# Mutating a minibinder against the ribonuclease P protein

The target was the ribonuclease P protein component from Thiodictyon.

Target sequence: MGDAGQFKRVFAKPQRFDGGGFLVVARANGLGRARLGLAISKRCCSRAVDRNKLKRIARESFRARAQRLPAVDVVMLCAPKAKQLTNPELFSGLDRAWQKVLGKIWVDS

Starting binder sequence: MSEEERQAALVAEFAEIARERSMSFLNVVMGAREFFRENGITDDDEVGELIEDVLERLGWGDQVEAAKRDENQ

Modelled complex:
């Protein structure tokens, strides 16, 4: 059985960004590239088709910018209002978050 | 032990670590991701669901509100 109780390392401080229909959390990773994670919960969005739509939008938006982003791990959470936004509004919110991410100086530990 | 039971155990363990260390909301989100990946769970959708399970156990089901409180502290 793996030793799941040995989590002990210190990480760079994460930052939060408003992505409209998404809450965008990012942290310097030291890996030389951006990585995307998604946490689009059933609690935020109960229907699987709607969650899959949000995941597609997040992945498309990230893919379009991944090469120009700093070396951060990014986790996208669903904000409650996401269900009320059109696809263009969802993309626009993420675009604003990406501009803020690009405007930061990231220092990993 | 089934994979579902294993993942539930990992969720419980990380939630306990987070409580013991008084981890902030943002540190839990990012730390849980790395914890699950270190334990061989690397599929983004699976990791995301487990992160949500951790947040739920910590009382942070309303994630936007939890993030706002974290920013002000």
């Amino acid at each position: 059985m793996g030793d799941a109780g040995q989590f002990k390392r210190v990480f760079a401080k994460p930052q939060r960004f408003d992505g409209g229909g998404f809450l965008v959390v990012a942290r310097a990773n030291g890996l030389g590239r951006a990585r995307l994670g998604l946490a689009i919960s059933k609690r935020c969005c109960s229907r699987a088709v709607d969650r899959n739509k949000l995941k597609r939008i997040a992945r498309e938006s990230f893919r379009a910018r991944a090469q120009r982003l700093p070396a951060v791990d990014v986790v996208m959470l669903c904000a409650p209002k996401a269900k009320q936004l059109t696809n263009p509004e969802l993309f626009s919110g993420l675009d604003r978050a990406w501009q803020k991410v690009l405007g930061k100086i990231w220092v990993d530990s | 032990m089934s994979e579902e039971e294993r993942q539930a155990a990992l969720v419980a363990e990380f939630a306990e670590i987070a409580r013991e260390r008084s981890m902030s909301f943002l540190n839990v989100v990012m730390g849980a991701r790395e914890f699950f990946r270190e334990n061989g769970i690397t599929d983004d959708d699976e990791v995301g669901e487990l992160i949500e399970d951790v947040l739920e156990r910590l009382g942070w089901g309303d994630q936007v509100e939890a993030a706002k409180r974290d920013e002000n502290q």

Every structure and outcome described here was computed, and none was measured.

## Helix 2 and the target's strands

Round 1 changed the binder's leucine 26 to tyrosine, and predicted affinity fell. In helix 2, Leu26 had rested against the target's Pro14, Gln15, Arg16 and Val25. Tyrosine traded Gln15 and Arg16 for Arg27 and Val75, and the binder docked differently, suggesting that the ring did not fit the original site. The starting design remained the template, the best design so far and the basis for further mutations.

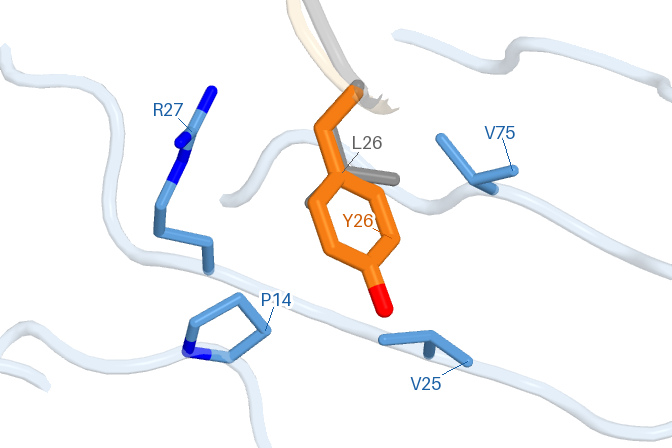
Binder leucine 26 (gray) to tyrosine (orange) near target Pro14, Val25, Arg27 and Val75 (blue), with the old binder overlaid on the new pose. Here and below, any dashes link polar atoms that lie close in one sampled model; only those that persist from model to model count as bonds in the text.

In round 2, mutating binder leucine 26 to methionine lowered computed binding. Methionine reached the same target residues as leucine, although the binder shifted. The contacts alone did not explain the loss; branched leucine may have filled the space better than a flexible chain.

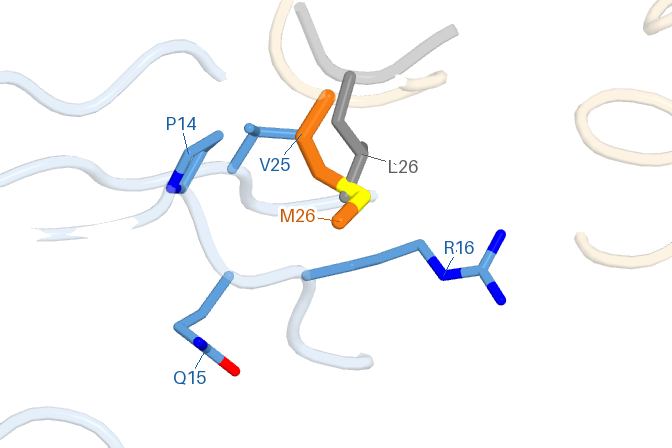
Binder leucine 26 to methionine, beside target Pro14, Gln15, Arg16 and Val25.

Round 3 combined methionine 30 to tryptophan with glutamate 52 to phenylalanine, and this binder was predicted to bind worse. Met30 had touched the target's Pro14, Val25, Arg27, Asp73 and Val75. Tryptophan lost the first two, along with a backbone hydrogen bond to Arg27. In binder helix 3, Phe52 kept target Ser41 and added Leu77. The pose moved, and the round could not separate the two effects.

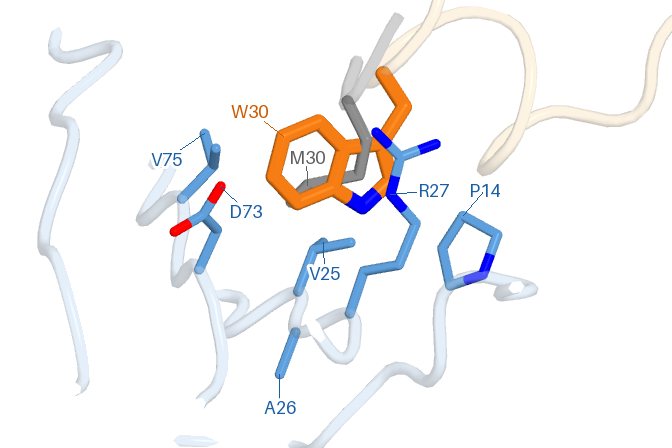
Binder methionine 30 to tryptophan, among target Pro14, Val25, Arg27, Asp73 and Val75.

With binder glutamate 38 to valine in round 4, predicted affinity dropped. Glu38, in helix 2, had formed a salt bridge with target Arg9, whereas the short, neutral valine found no lasting partner. Losing the charge pair was the likely cost.

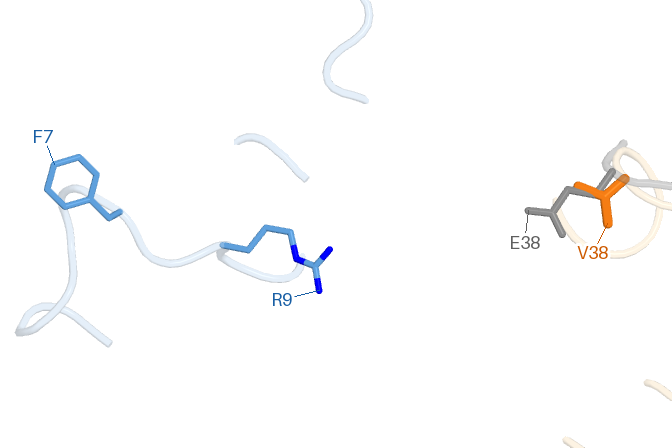
Binder glutamate 38 to valine, near target Phe7 and Arg9.

Round 5 paired the binder mutations leucine 26 to methionine and glutamate 52 to methionine, and computed binding went down. Met26 again kept leucine's partners in a shifted pose, while Met52 left target Ser41 for Arg43. The first mutation had been unfavorable alone, and the second did not rescue it.

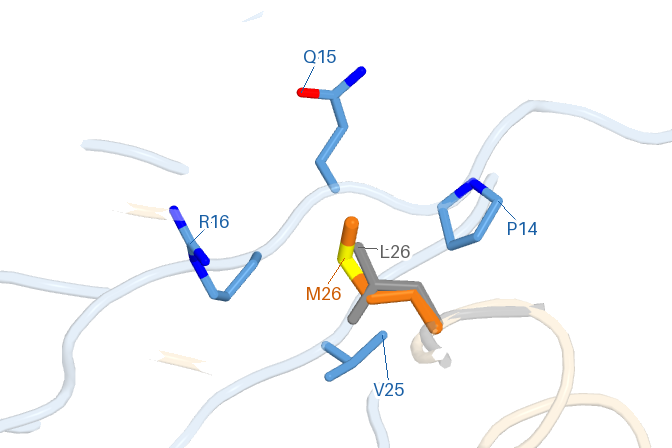
Binder leucine 26 to methionine, with target Pro14, Gln15, Arg16 and Val25.

## The loop after helix 3

Round 6 changed tryptophan 60 to phenylalanine, and the binder was predicted to bind better. Neither version of this loop residue touched the target consistently, although binder Ala67 now lay against target Arg16. The benefit was presumably indirect, perhaps because the smaller ring let helix 4 settle differently. The Phe60 design became the template.

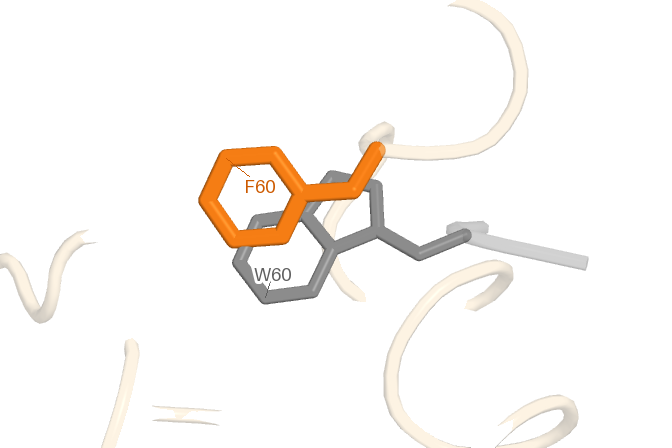
Binder tryptophan 60 to phenylalanine, with no target residue near enough to show.

## The binding faces of helices 2 and 3

In round 7, the binder received phenylalanine 25 to aspartate and methionine 30 to valine, and predicted affinity fell. Phe25 had packed against target Leu23, but aspartate only grazed Arg16. Valine retained just Arg27 from the broad target patch under Met30. Both mutations removed nonpolar packing, so either could have contributed.

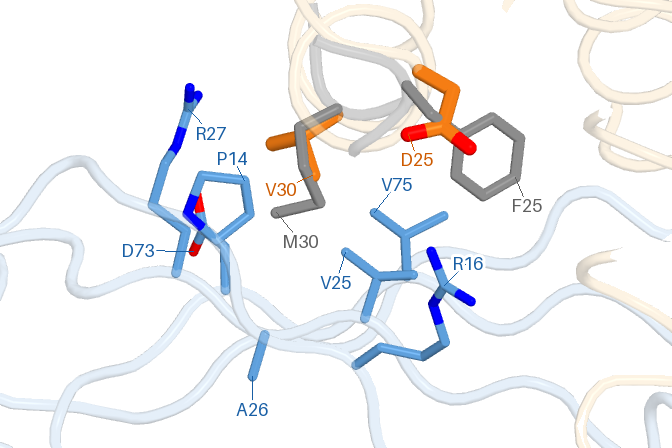
Binder methionine 30 to valine and phenylalanine 25 to aspartate, near target Pro14, Arg16, Val25, Arg27 and Val75.

Round 8 introduced aspartate 45 to lysine and glutamate 56 to tyrosine in binder helix 3, and computed binding went down sharply. Asp45 had formed salt bridges with target Arg51 and Lys55, and Glu56 with target Arg43. The variant could not be placed reliably, so its contacts were unknown. Removing acids and adding a positive charge plausibly weakened attraction to this basic surface.

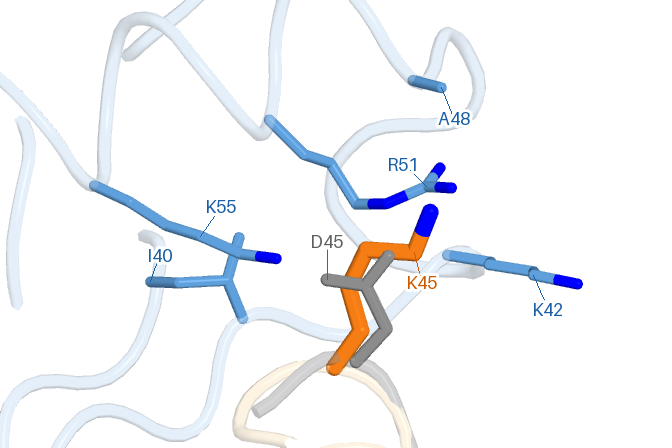
Binder aspartate 45 to lysine, overlaid on the earlier pose near target Ile40, Lys42, Arg51 and Lys55.

Round 9 tested binder methionine 30 to tryptophan alone, and the design was predicted to bind far worse. The bulky ring left the target's Pro14, Val25, Ala26 and Arg27 for Arg35, Leu36 and Gly37, while keeping Asp73 and Val75. As the binder shifted, its Leu26 lost target Gln15 and Arg16, and its Asn27 lost target Pro14. Together with rounds 3 and 7, this suggested a site suited to a long, slender side chain.

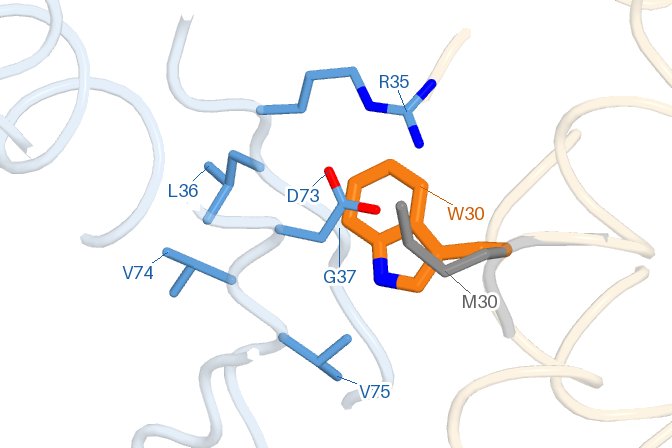
Binder methionine 30 to tryptophan near target Arg35, Leu36, Gly37, Asp73 and Val75, with the old binder overlaid on the new pose.

## Helices 2 and 4 across the target's sheet

Round 10 brought together arginine 33 to methionine and glutamine 63 to tyrosine, and the binder's predicted affinity rose. Its Arg33 had touched target Gly37 and Val75; in a shifted pose, methionine added Arg35, Leu36 and Asp73. In binder helix 4, Tyr63 reached target Leu77, where glutamine had held no stable contact. Wider packing and less positive charge near target Arg35 may both have helped. Both mutations joined Phe60 in the template.

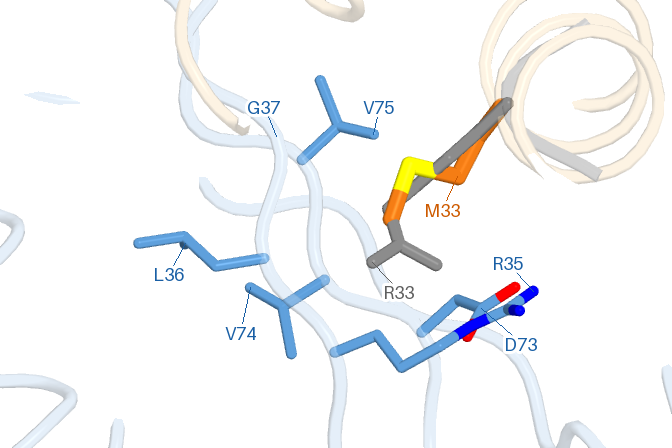
Binder arginine 33 to methionine near target Arg35, Leu36, Gly37, Asp73 and Val75, with the old binder overlaid on the new pose.

In round 11, alanine 67 to glutamine and lysine 68 to tryptophan in binder helix 4 left computed binding essentially unchanged. Gln67 added a hydrogen bond to target Arg16. Lys68 had only brushed that arginine, whereas tryptophan lay against target Asp18, Gly20, Ala79 and Lys81. However, binder Tyr63 and Val64 lost target Leu77 and Pro80, respectively, possibly cancelling the gains. Neither mutation was kept.

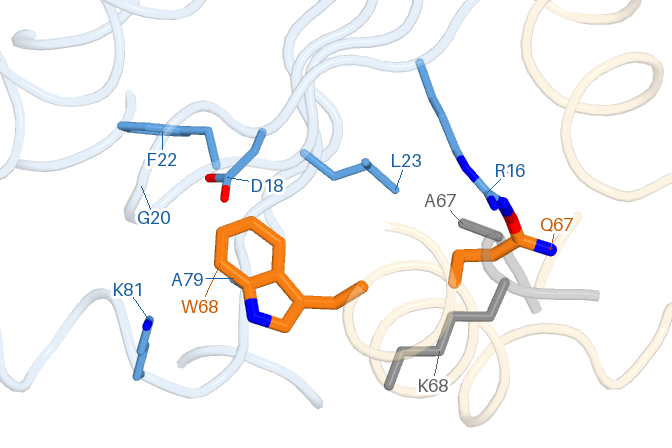
Binder lysine 68 to tryptophan and alanine 67 to glutamine near target Arg16, Asp18, Gly20, Ala79 and Lys81, with the old binder overlaid on the new pose.

## Helix 3 along the target's backbone

Round 12 changed glutamate 52 to lysine, and the binder was predicted to bind better. Both residues touched target Ala39 and hydrogen-bonded to the backbone of Ile40, but lysine packed against Ile40 in place of Ser41. Binder Glu49 gained a salt bridge to target Lys55, and binder Phe25 reached target Leu77. These gains apparently outweighed the lysine's proximity to target Arg51 and the loss of the bridge from binder Glu56 to target Arg43. Lys52 entered the template.

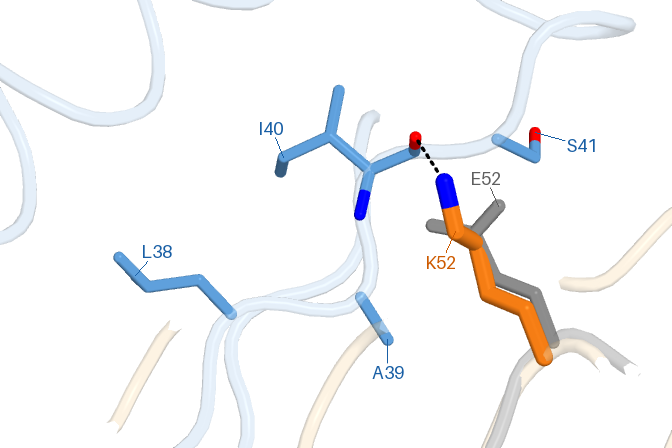
Binder glutamate 52 to lysine, beside target Leu38, Ala39, Ile40 and Ser41.

When round 13 changed binder glycine 31 to histidine and aspartate 44 to asparagine, predicted affinity fell steeply. Glycine had scarcely reached target Arg27, while histidine hydrogen-bonded to it and touched Phe11. Asn44 kept the backbone-to-backbone hydrogen bond with target Leu38, but lost packing there and the salt bridge to Arg59. Binder Asp45 switched its bridge from target Lys55 to Arg59. The missing charge, the added bulk or both could have been responsible.

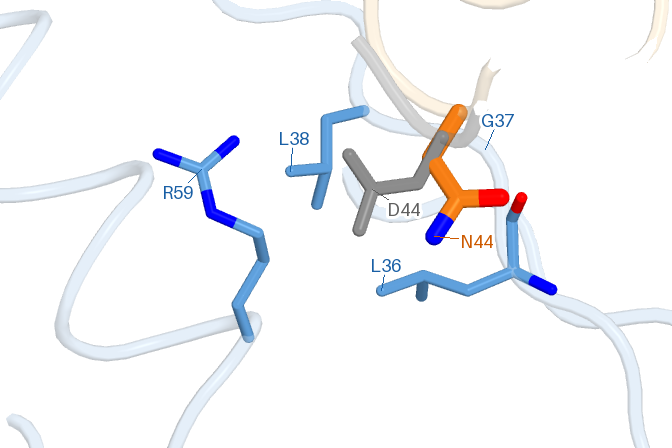
Binder aspartate 44 to asparagine, beside target Leu36, Gly37, Leu38 and Arg59.

## The rim at helix 1 and the center of the interface

Round 14 mutated binder arginine 21 to methionine, and computed binding went down. Arg21, in helix 1, had made only glancing contact with target Gly5, and methionine made none that persisted. So small a difference did not account for the result.

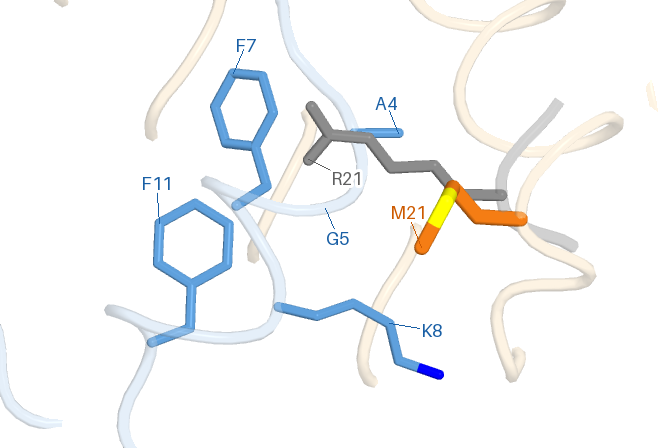
Binder arginine 21 to methionine, near target Gly5, Phe7, Lys8 and Phe11.

In round 15, valine 29 to leucine and glutamate 34 to lysine gave a binder with about the same predicted affinity. Leucine extended valine's contact with target Val75 to Val25 and Leu77, while lysine gave up glutamate's salt bridge to target Arg27. Better packing may have offset the poorer charge match. The template was retained.

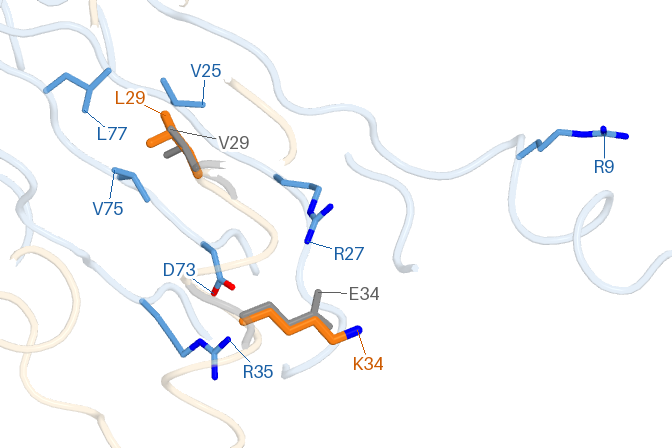
Binder valine 29 to leucine and glutamate 34 to lysine, near target Val25, Arg27, Arg35, Val75 and Leu77.

Round 16 combined arginine 21 to serine with aspartate 44 to glutamate, and the binder was predicted to bind worse. Serine lost the faint contact with target Gly5, while glutamate preserved aspartate's interactions with target Leu36, Leu38 and Arg59. Round 14 made the loss of binder Arg21 a plausible cause, although a cost from the longer acid could not be excluded.

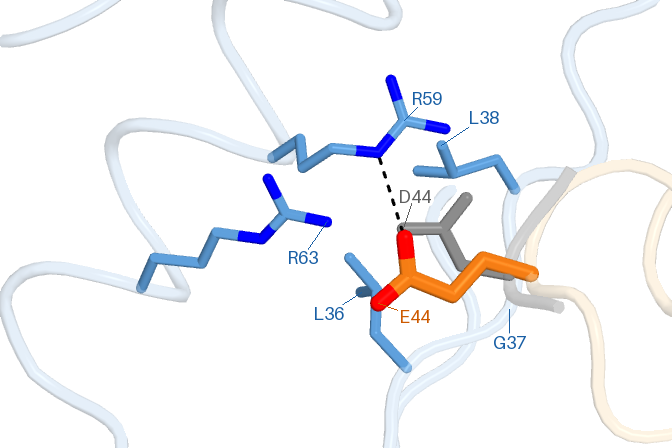
Binder aspartate 44 to glutamate, near target Leu36, Leu38, Arg59 and Arg63.

Round 17 changed binder methionine 33 to alanine, and predicted affinity fell. Methionine had covered target Arg35, Leu36, Gly37, Asp73 and Val75, whereas alanine only skimmed Val75. Since both side chains are neutral, this suggested that methionine contributed through its packing, beyond any benefit of removing the original arginine's charge.

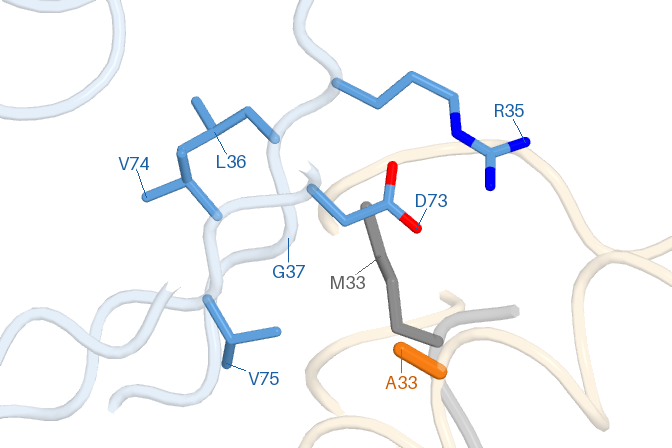
Binder methionine 33 to alanine, near target Arg35, Leu36, Gly37, Asp73 and Val75.

## The interface as a whole

The best design was the template from round 12. It carried arginine 33 to methionine, glutamate 52 to lysine, tryptophan 60 to phenylalanine and glutamine 63 to tyrosine. It was predicted to bind far better than the starting design, and its interface was modelled with confidence.

Final binder sequence: MSEEERQAALVAEFAEIARERSMSFLNVVMGAMEFFRENGITDDDEVGELIKDVLERLGFGDYVEAAKRDENQ

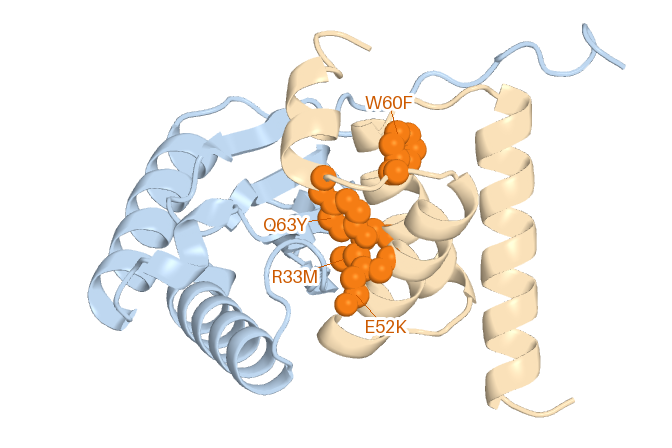
The final complex, with the target pale blue, the binder pale orange and the side chains that differ from the start as orange spheres.

The predictions favored a nonpolar face on binder helix 2, laid over the target's Pro14, Val25 and Val75. Leucine suited binder position 26, and long, flexible methionines suited positions 30 and 33. The binder's aromatic Phe25 and Tyr63 covered target Leu77, though neither was tested alone, and phenylalanine was preferred to tryptophan at position 60, away from direct contact.

Around this core, the predictions favored keeping the binder's acids, with Asp44 facing target Arg59 and Asp45 facing target Lys55, although that evidence came from paired mutations. Single mutations supported keeping binder Glu38 and Arg21. Charge preference was local: binder position 52 favored lysine, which reached the backbone of target Ile40.

The changes to avoid in the binder, as modelled, were large rings at positions 26 and 30, short side chains at 30 and 33, and removal of the acids facing the target's basic helix.